# Side-chain changes in a minibinder directed at a YbhB/YbcL family protein

The target was a YbhB/YbcL family Raf kinase inhibitor-like protein from Rhodospirillales.

Target sequence: MMIVTSSAIKNGYFDDKYGKRGNDTEKKVPLLSFPFEIAEEPEGTVSYAWILEDEDAVPVAGFSWIHWMAANVRKKFIPEDFSRQNKDAIQGENSWGLIGYGGMTPPNTTHRYDLHVYALDTTLELQQGFSIEDLYRAMGEHILDSFTLSGKYTC

Starting sequence of the 70-residue minibinder: NFRELIKKMKKVKDEEELEKVLKEMLKVIMEANPSLNEEAAEELKKKLLKMYKETGDPMEVYIELMINFV

The two are predicted to dock like this:
Amino acid sequence: MMIVTSSAIKNGYFDDKYGKRGNDTEKKVPLLSFPFEIAEEPEGTVSYAWILEDEDAVPVAGFSWIHWMAANVRKKFIPEDFSRQNKDAIQGENSWGLIGYGGMTPPNTTHRYDLHVYALDTTLELQQGFSIEDLYRAMGEHILDSFTLSGKYTC
Amino acid sequence: NFRELIKKMKKVKDEEELEKVLKEMLKVIMEANPSLNEEAAEELKKKLLKMYKETGDPMEVYIELMINFV
């Protein structure tokens, strides 16, 4: 079964640098994406997709806050700053209205952030700035396996 | 429904439209955040309208609004 790990998470917490206490922000939105690694993917895996979301934002936003979506990734090692440095991935529009990664900024309590990673038997027909609905529709029956990596970030 | 407000914010063309959308957004936020009273919300709205006058960018205003709640 596929597993996902990250050197950015220690004792269940993301390193400060990937959220509001980091030094890489634009208009207060953290832009430095965290690294992670995929292993034990099923045979027939062609590409990866993922959704980074915060369900603790639901009371304010009326839906889970989407921090990052990517698709058509062919690498199992995702380096730090992949969101800005990648050449070939298609990335979705996050809930900040930006394409790519927008980091963790919990205002008053510790929030939990879930990275849902999908192993797919194909690449997907998506455009840059796709919505979460576009991603779910495109993935459809192509999902071979999934894994959720979770970490907290303090306010 | 809040997603529809975000779509409206992207299409804002002037300060009058911005204020209408901000009022709706703040109403939703106040329901979820009891510590944000009407006086504080009005002050926040005024600051955001000033920011719009300076930047002309409704999405920058949206980000500045939401960074303190999500």

All structures and binding effects described here were computed, and none was measured in an experiment.

## 1. K7Q and I67L

The first mutant combined K7Q with I67L, and its predicted binding was stronger than that of the starting design. On binder helix 1, K7 had made no lasting contact, whereas glutamine formed a hydrogen bond to target E93. On helix 4, leucine lay against target K28, W96 and T105, as isoleucine had. The new bond or a better-fitting hydrophobic shape may have outweighed the loss of two other contacts, binder A32 with target V60 and binder V70 with target A57. This mutant became the incumbent, the design on which further mutations were made.

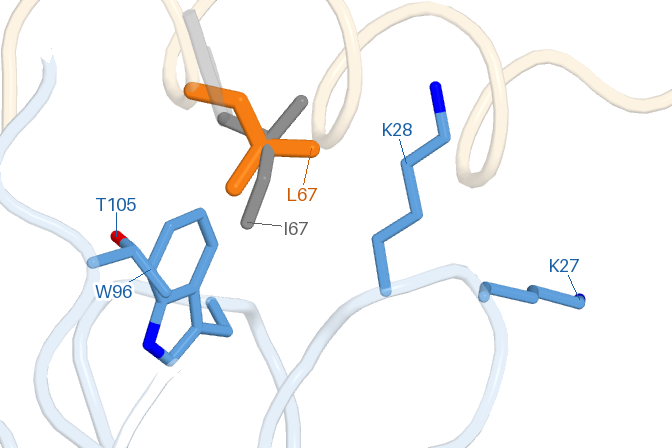
The I67L site, with the old side chain in gray, the new one in orange, and target K27, K28, W96 and T105 in blue. In every panel, a dashed line is a polar contact in that particular model; the text counts only contacts that most of the models share.

## 2. F2V, K10L and E60Q

Together, F2V, K10L and E60Q greatly reduced predicted binding. Valine at binder position 2 still met target F63, and glutamine at position 60 still rested against target K27. Leucine, however, could not replace the salt bridge from binder K10 to target E93. That lost charge pair was a plausible cause, though the other two mutations could have contributed. The incumbent was retained.

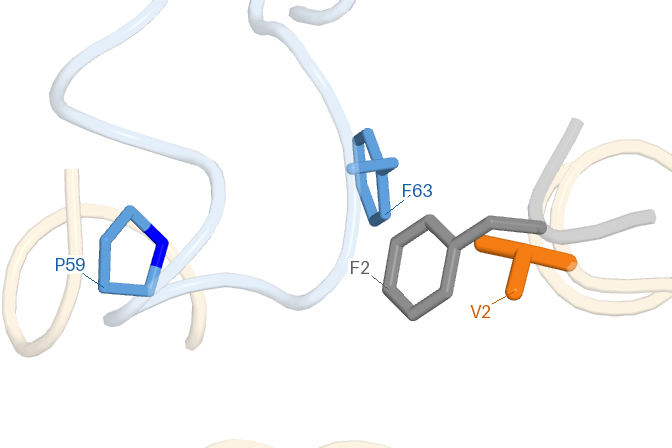
The F2V site beside target P59 and F63.

## 3. I63E and F69W

With I63E and F69W, both in helix 4, the design was far less likely to bind, by the model. Binder I63 had sat against target V29 and W96, while F69 had only grazed target P107. The mutant could not be placed reliably on the target, so its contacts were unknown. Burying a carboxylate against nonpolar side chains is usually costly, which suggested a role for I63E without excluding one for the bulky tryptophan. Neither was kept.

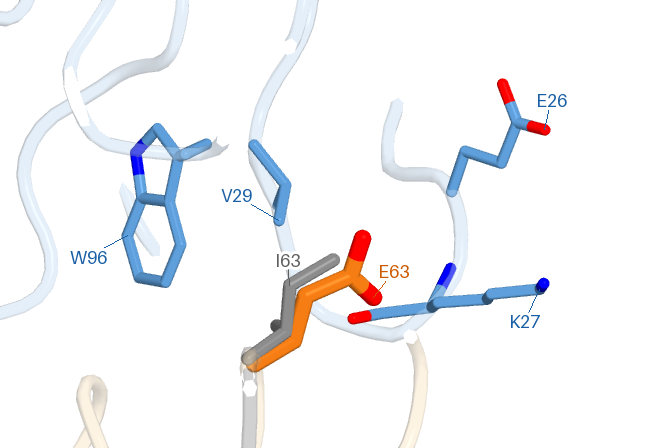
The I63E site with target E26, K27, V29 and W96.

## 4. K10M and N68T

Predicted affinity was much lower for K10M with N68T, and the pair was discarded. Methionine is long and flexible like lysine but uncharged, and the salt bridge to target E93 disappeared. Binder Q7 also lost its hydrogen bond to E93, and binder F2 its contact with target F63. Position 68 stayed at the fringe of target P107. Both nonpolar replacements of K10 thus pointed to a need for its charge, although neither was tested alone.

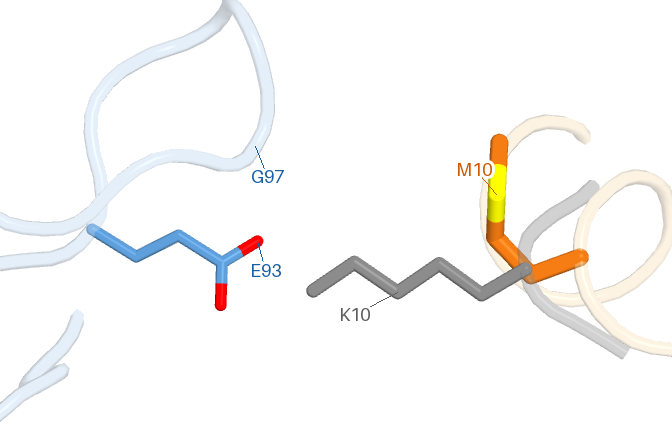
The K10M site with target E93 and G97.

## 5. M59I and E60M

The predicted effect of M59I and E60M was negative, leaving the incumbent in place. Binder position 59 exchanged faint contacts with target W96 and G97 for an equally faint one with target K27. Binder E60 had lain against that lysine, which methionine scarcely reached. Removing an acid beside a positive side chain may have cost some attraction, but this could not be separated from the change at position 59.

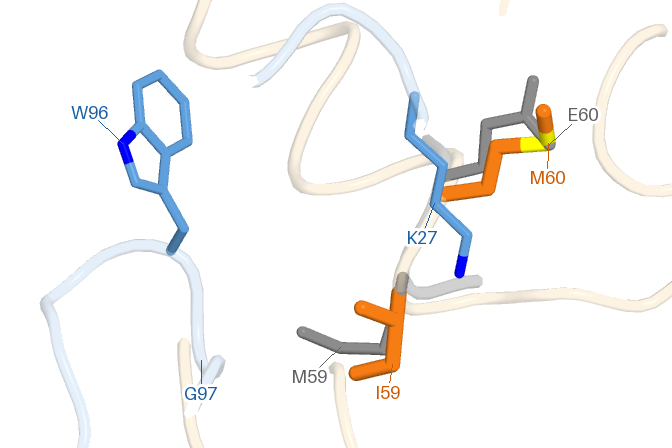
The M59I and E60M sites with target K27, W96 and G97.

## 6. L67F and F69M

The mutant carrying L67F and F69M had weaker predicted binding and was set aside. Phenylalanine at binder position 67 kept target K28 and T105 and reached target K20, but lost W96. Methionine at position 69 gained contact with target V60 and a main-chain hydrogen bond with T105, while binder E60 formed a salt bridge to target K27. These gains did not rescue the mutant, perhaps because the fit of leucine against W96 mattered more.

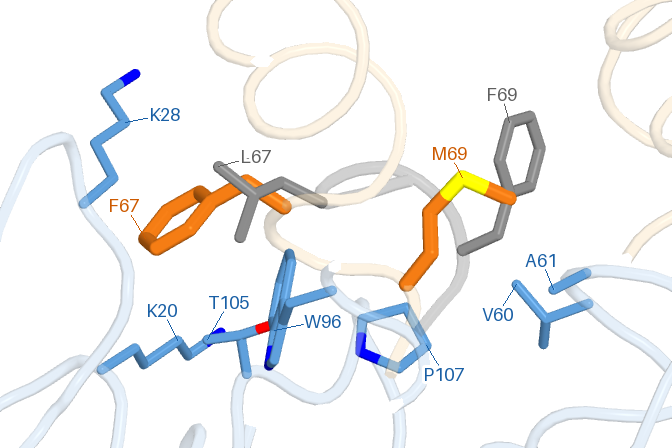
The L67F and F69M sites with target K20, K28, V60, A61, W96, T105 and P107.

## 7. A32E and F69M

Pairing A32E with F69M had a strongly negative predicted effect, and the incumbent stood. On binder helix 2, A32 had skirted target V58, P59 and V60, and glutamate likewise only skirted P59, V60 and G62. Binder M69 made only glancing contacts this time, and the bond from binder Q7 to target E93 was lost. A charge may have been poorly tolerated beside this nonpolar stretch, although such light contacts did not fully explain so large a drop.

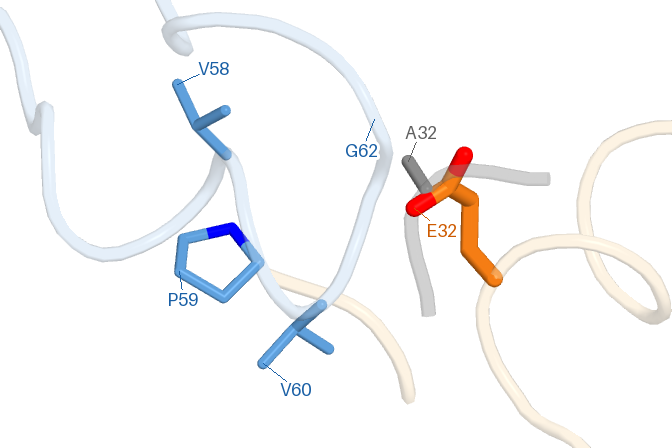
The A32E site with target V58, P59, V60 and G62.

## 8. I6L and I29P

Predicted binding was far weaker after I6L and I29P, so neither was carried forward. The contacts did not account for this. Binder position 6 went from brushing target S95 to resting on G97, and proline met target A61 where I29 had lacked a consistent partner. Proline has no backbone amide hydrogen to donate within a helix, so disturbance of helix 2 was a reasonable but unproven explanation.

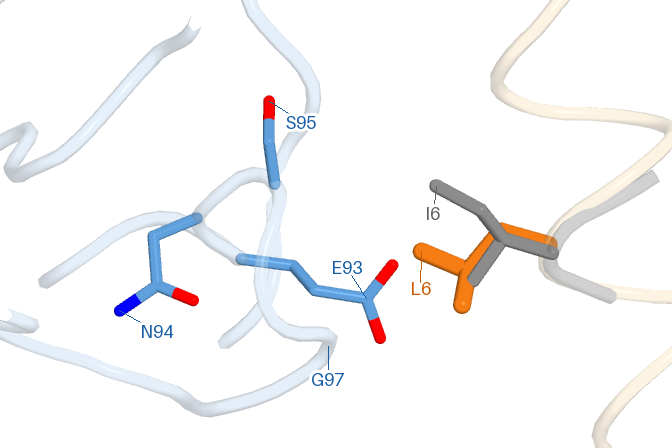
The I6L site with target E93, N94, S95 and G97.

## 9. V70F

The single mutation V70F lowered predicted affinity and was not adopted. The binder's C-terminal valine had nestled against target W65 and W96, with a backbone hydrogen bond to target T105. Phenylalanine kept that bond and W65, but traded W96 for target A57 and A61. The ring was probably too large to sit as valine had against both tryptophans, and a new contact between binder M66 and target W96 did not make up the difference.

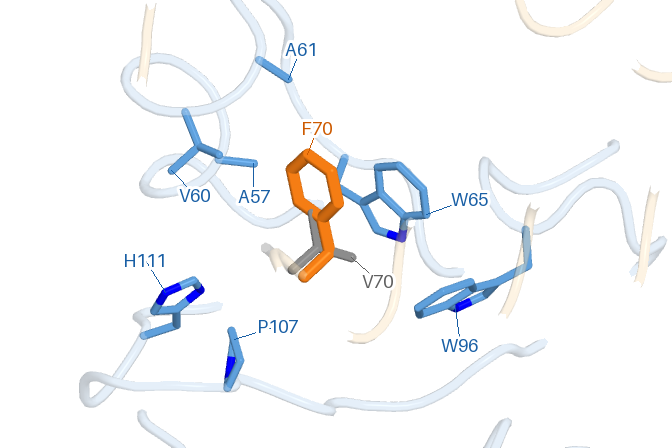
The V70F site with target A57, V60, A61, W65, W96, P107 and H111.

## 10. V28L and L67A

By the model, V28L with L67A made the design much less likely to bind. Binder position 28 had no regular target partner with either side chain. Alanine at position 67 only brushed target W96, T105 and P107, where leucine had fitted against K28, W96 and T105. Lost hydrophobic burial was the simplest reading, though V28L might have affected the binder's own fold. The incumbent was unchanged.

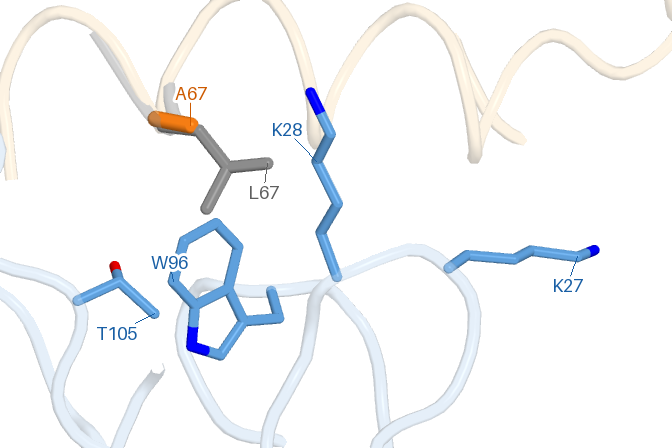
The L67A site with target K27, K28, W96 and T105.

## 11. N68S and V70I

Predicted binding was reduced by N68S with V70I, and both were dropped. Serine at binder position 68, like asparagine, hardly reached target P107. Isoleucine retained target W65 and W96 and added A57, but the backbone hydrogen bond to target T105 was gone. Even one extra carbon may have displaced the end of the chain, although a contribution from N68S remained possible.

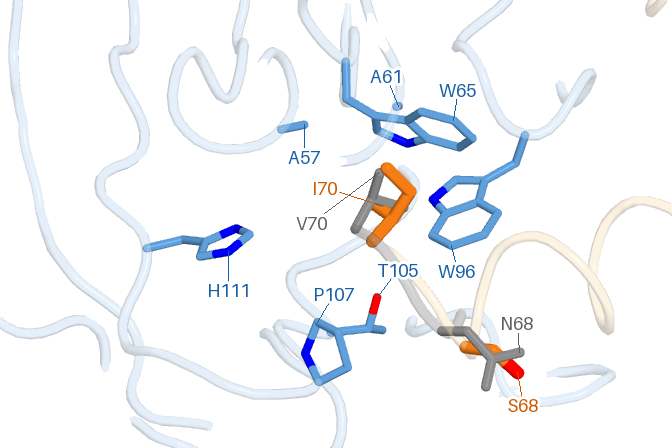
The V70I and N68S sites with target A57, A61, W65, W96, T105, P107 and H111.

## 12. F2W

The single mutation F2W improved predicted binding. Phenylalanine at the start of binder helix 1 had contacted target F63, whereas tryptophan spanned both F63 and V60. Binder V70 also regained target A57. The gain belonged to this mutation alone, and plausibly arose because the broader indole ring covered more of the nonpolar target loop. The mutant became the incumbent, carrying F2W alongside K7Q and I67L.

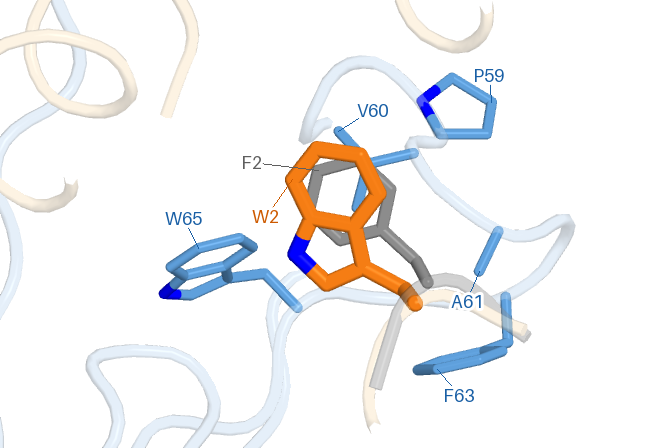
The F2W site with target P59, V60, A61, F63 and W65.

## 13. E15P and K47E

With E15P and K47E, predicted binding was essentially unchanged. Neither position, on binder helices 2 and 3 respectively, engaged the target consistently before or after mutation. A proline and a charge reversal therefore appeared tolerable at these sites, but they offered no advantage and did not enter the incumbent.

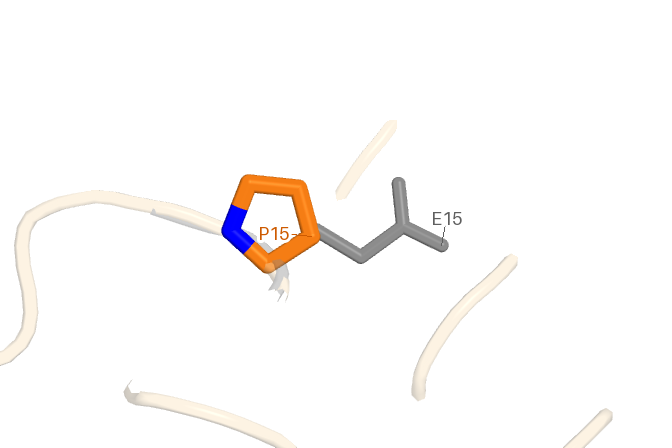
The E15P site, with no target residue near enough to be drawn.

## 14. A40K, M51K and N68Q

Predicted affinity was higher for the combination of A40K, M51K and N68Q. The two lysines on binder helix 3 made no persistent target contact, nor had the residues they replaced. Glutamine at position 68 remained at the edge of target P107 and N108. Elsewhere, binder N33 settled against target V60 and formed a hydrogen bond to its backbone, while binder W2 lost V60 and binder V70 lost target A57. The benefit may have been indirect and could not be assigned to any one mutation. All three passed into the new incumbent.

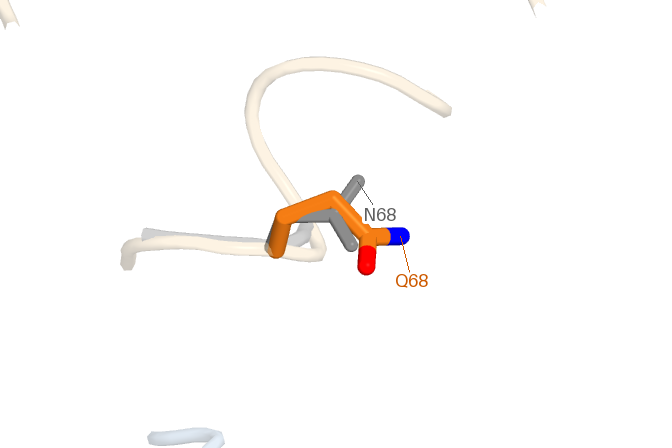
The N68Q site, with no target residue within drawing range.

## 15. E60Q and Y62N

E60Q and Y62N sharply reduced predicted binding and were rejected. Glutamine at binder position 60 stayed against target K27. Binder Y62 had both leaned on target W96 and hydrogen-bonded to the backbone of target S95, whereas asparagine offered only a bond to the W96 backbone. Binder I6 and V70 also lost their respective contacts with S95 and W96. A small polar group apparently could not replace the aromatic ring, though neutralizing E60 may have added to the loss.

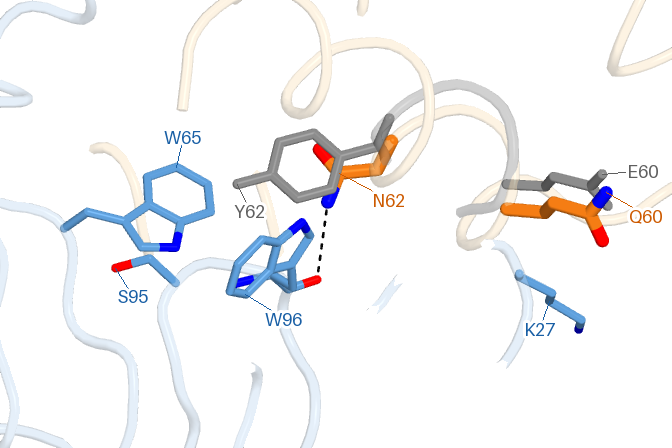
The Y62N and E60Q sites with target K27, W65, S95 and W96.

## 16. V70Y

On its own, V70Y gave much weaker predicted binding, and valine was retained. Tyrosine contacted target A57, V60 and W65 and bonded to the backbone of target V58, but gave up W96 and the backbone bond to T105. Binder N33 also lost its hold on target V60, and binder I6 its contact with target S95. As with phenylalanine and isoleucine, a larger residue forfeited part of valine's arrangement, suggesting a site with little spare room.

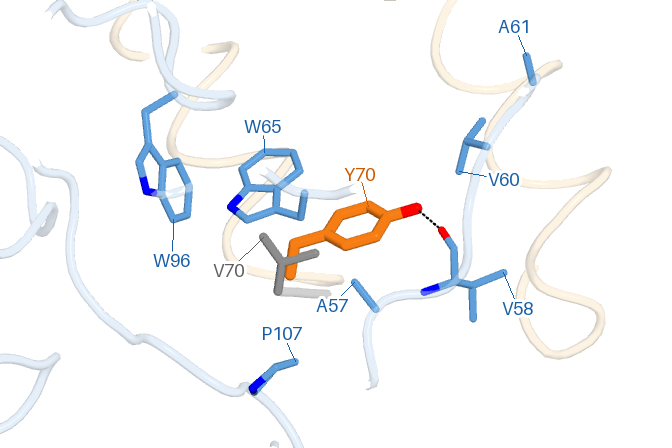
The V70Y site with target A57, V58, V60, A61, W65, W96 and P107.

## 17. I29A and Y62L

The predicted effect of I29A with Y62L was strongly negative, and the incumbent was kept. Binder I29 had lain against target A61, and Y62 had engaged target S95 and W96. No dependable bound arrangement emerged for the mutant. Leucine lacks both the ring and the hydroxyl of tyrosine, and alanine offers less nonpolar surface than isoleucine, so either mutation or both could have been responsible.

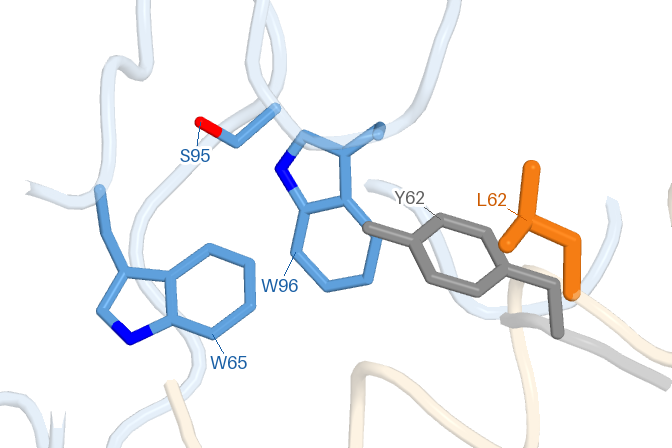
The Y62L site with target W65, S95 and W96.

## The resulting design and what the predictions favored

The best design overall was mutant 14, which carried F2W, K7Q, A40K, M51K, I67L and N68Q. Its predicted binding was far stronger than that of the starting design, and its interface was modelled with confidence.

Final sequence: NWRELIQKMKKVKDEEELEKVLKEMLKVIMEANPSLNEEKAEELKKKLLKKYKETGDPMEVYIELMLQFV

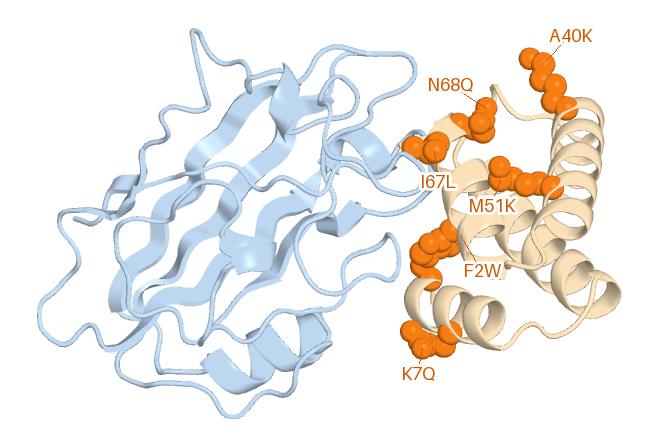
The whole final complex, with the target in pale blue, the binder in pale orange, and side chains that differ from the start as orange spheres.

The predictions favored a closely fitted hydrophobic face on binder helix 4 and the C-terminus. Binder Y62, I63, L67 and V70 gathered around target W96, while M66 and V70 met target W65. The preferred residues were a hydrogen-bonding aromatic at position 62, medium aliphatic side chains at 63 and 67, and a compact valine at 70 that preserved the backbone bond to target T105. On helix 1, position 2 favored a large aromatic against target F63. Only positions 2 and 70 were tested singly, so the other preferences were less certain.

Around this core, the predictions favored complementary polar groups: binder R3, Q7 and K10 at target E93, the acidic binder residues D57 and E60 beside target K27, and binder N33 at the backbone of target V60. Changes to avoid, because they accompanied weaker predicted binding, included removing the charge at binder position 10 or 60, placing an acid at 32 or 63, putting proline or alanine at 29, and replacing Y62 or F69. The same held for a much smaller or larger residue at 67 and for enlarging V70, where new contacts did not compensate for those given up.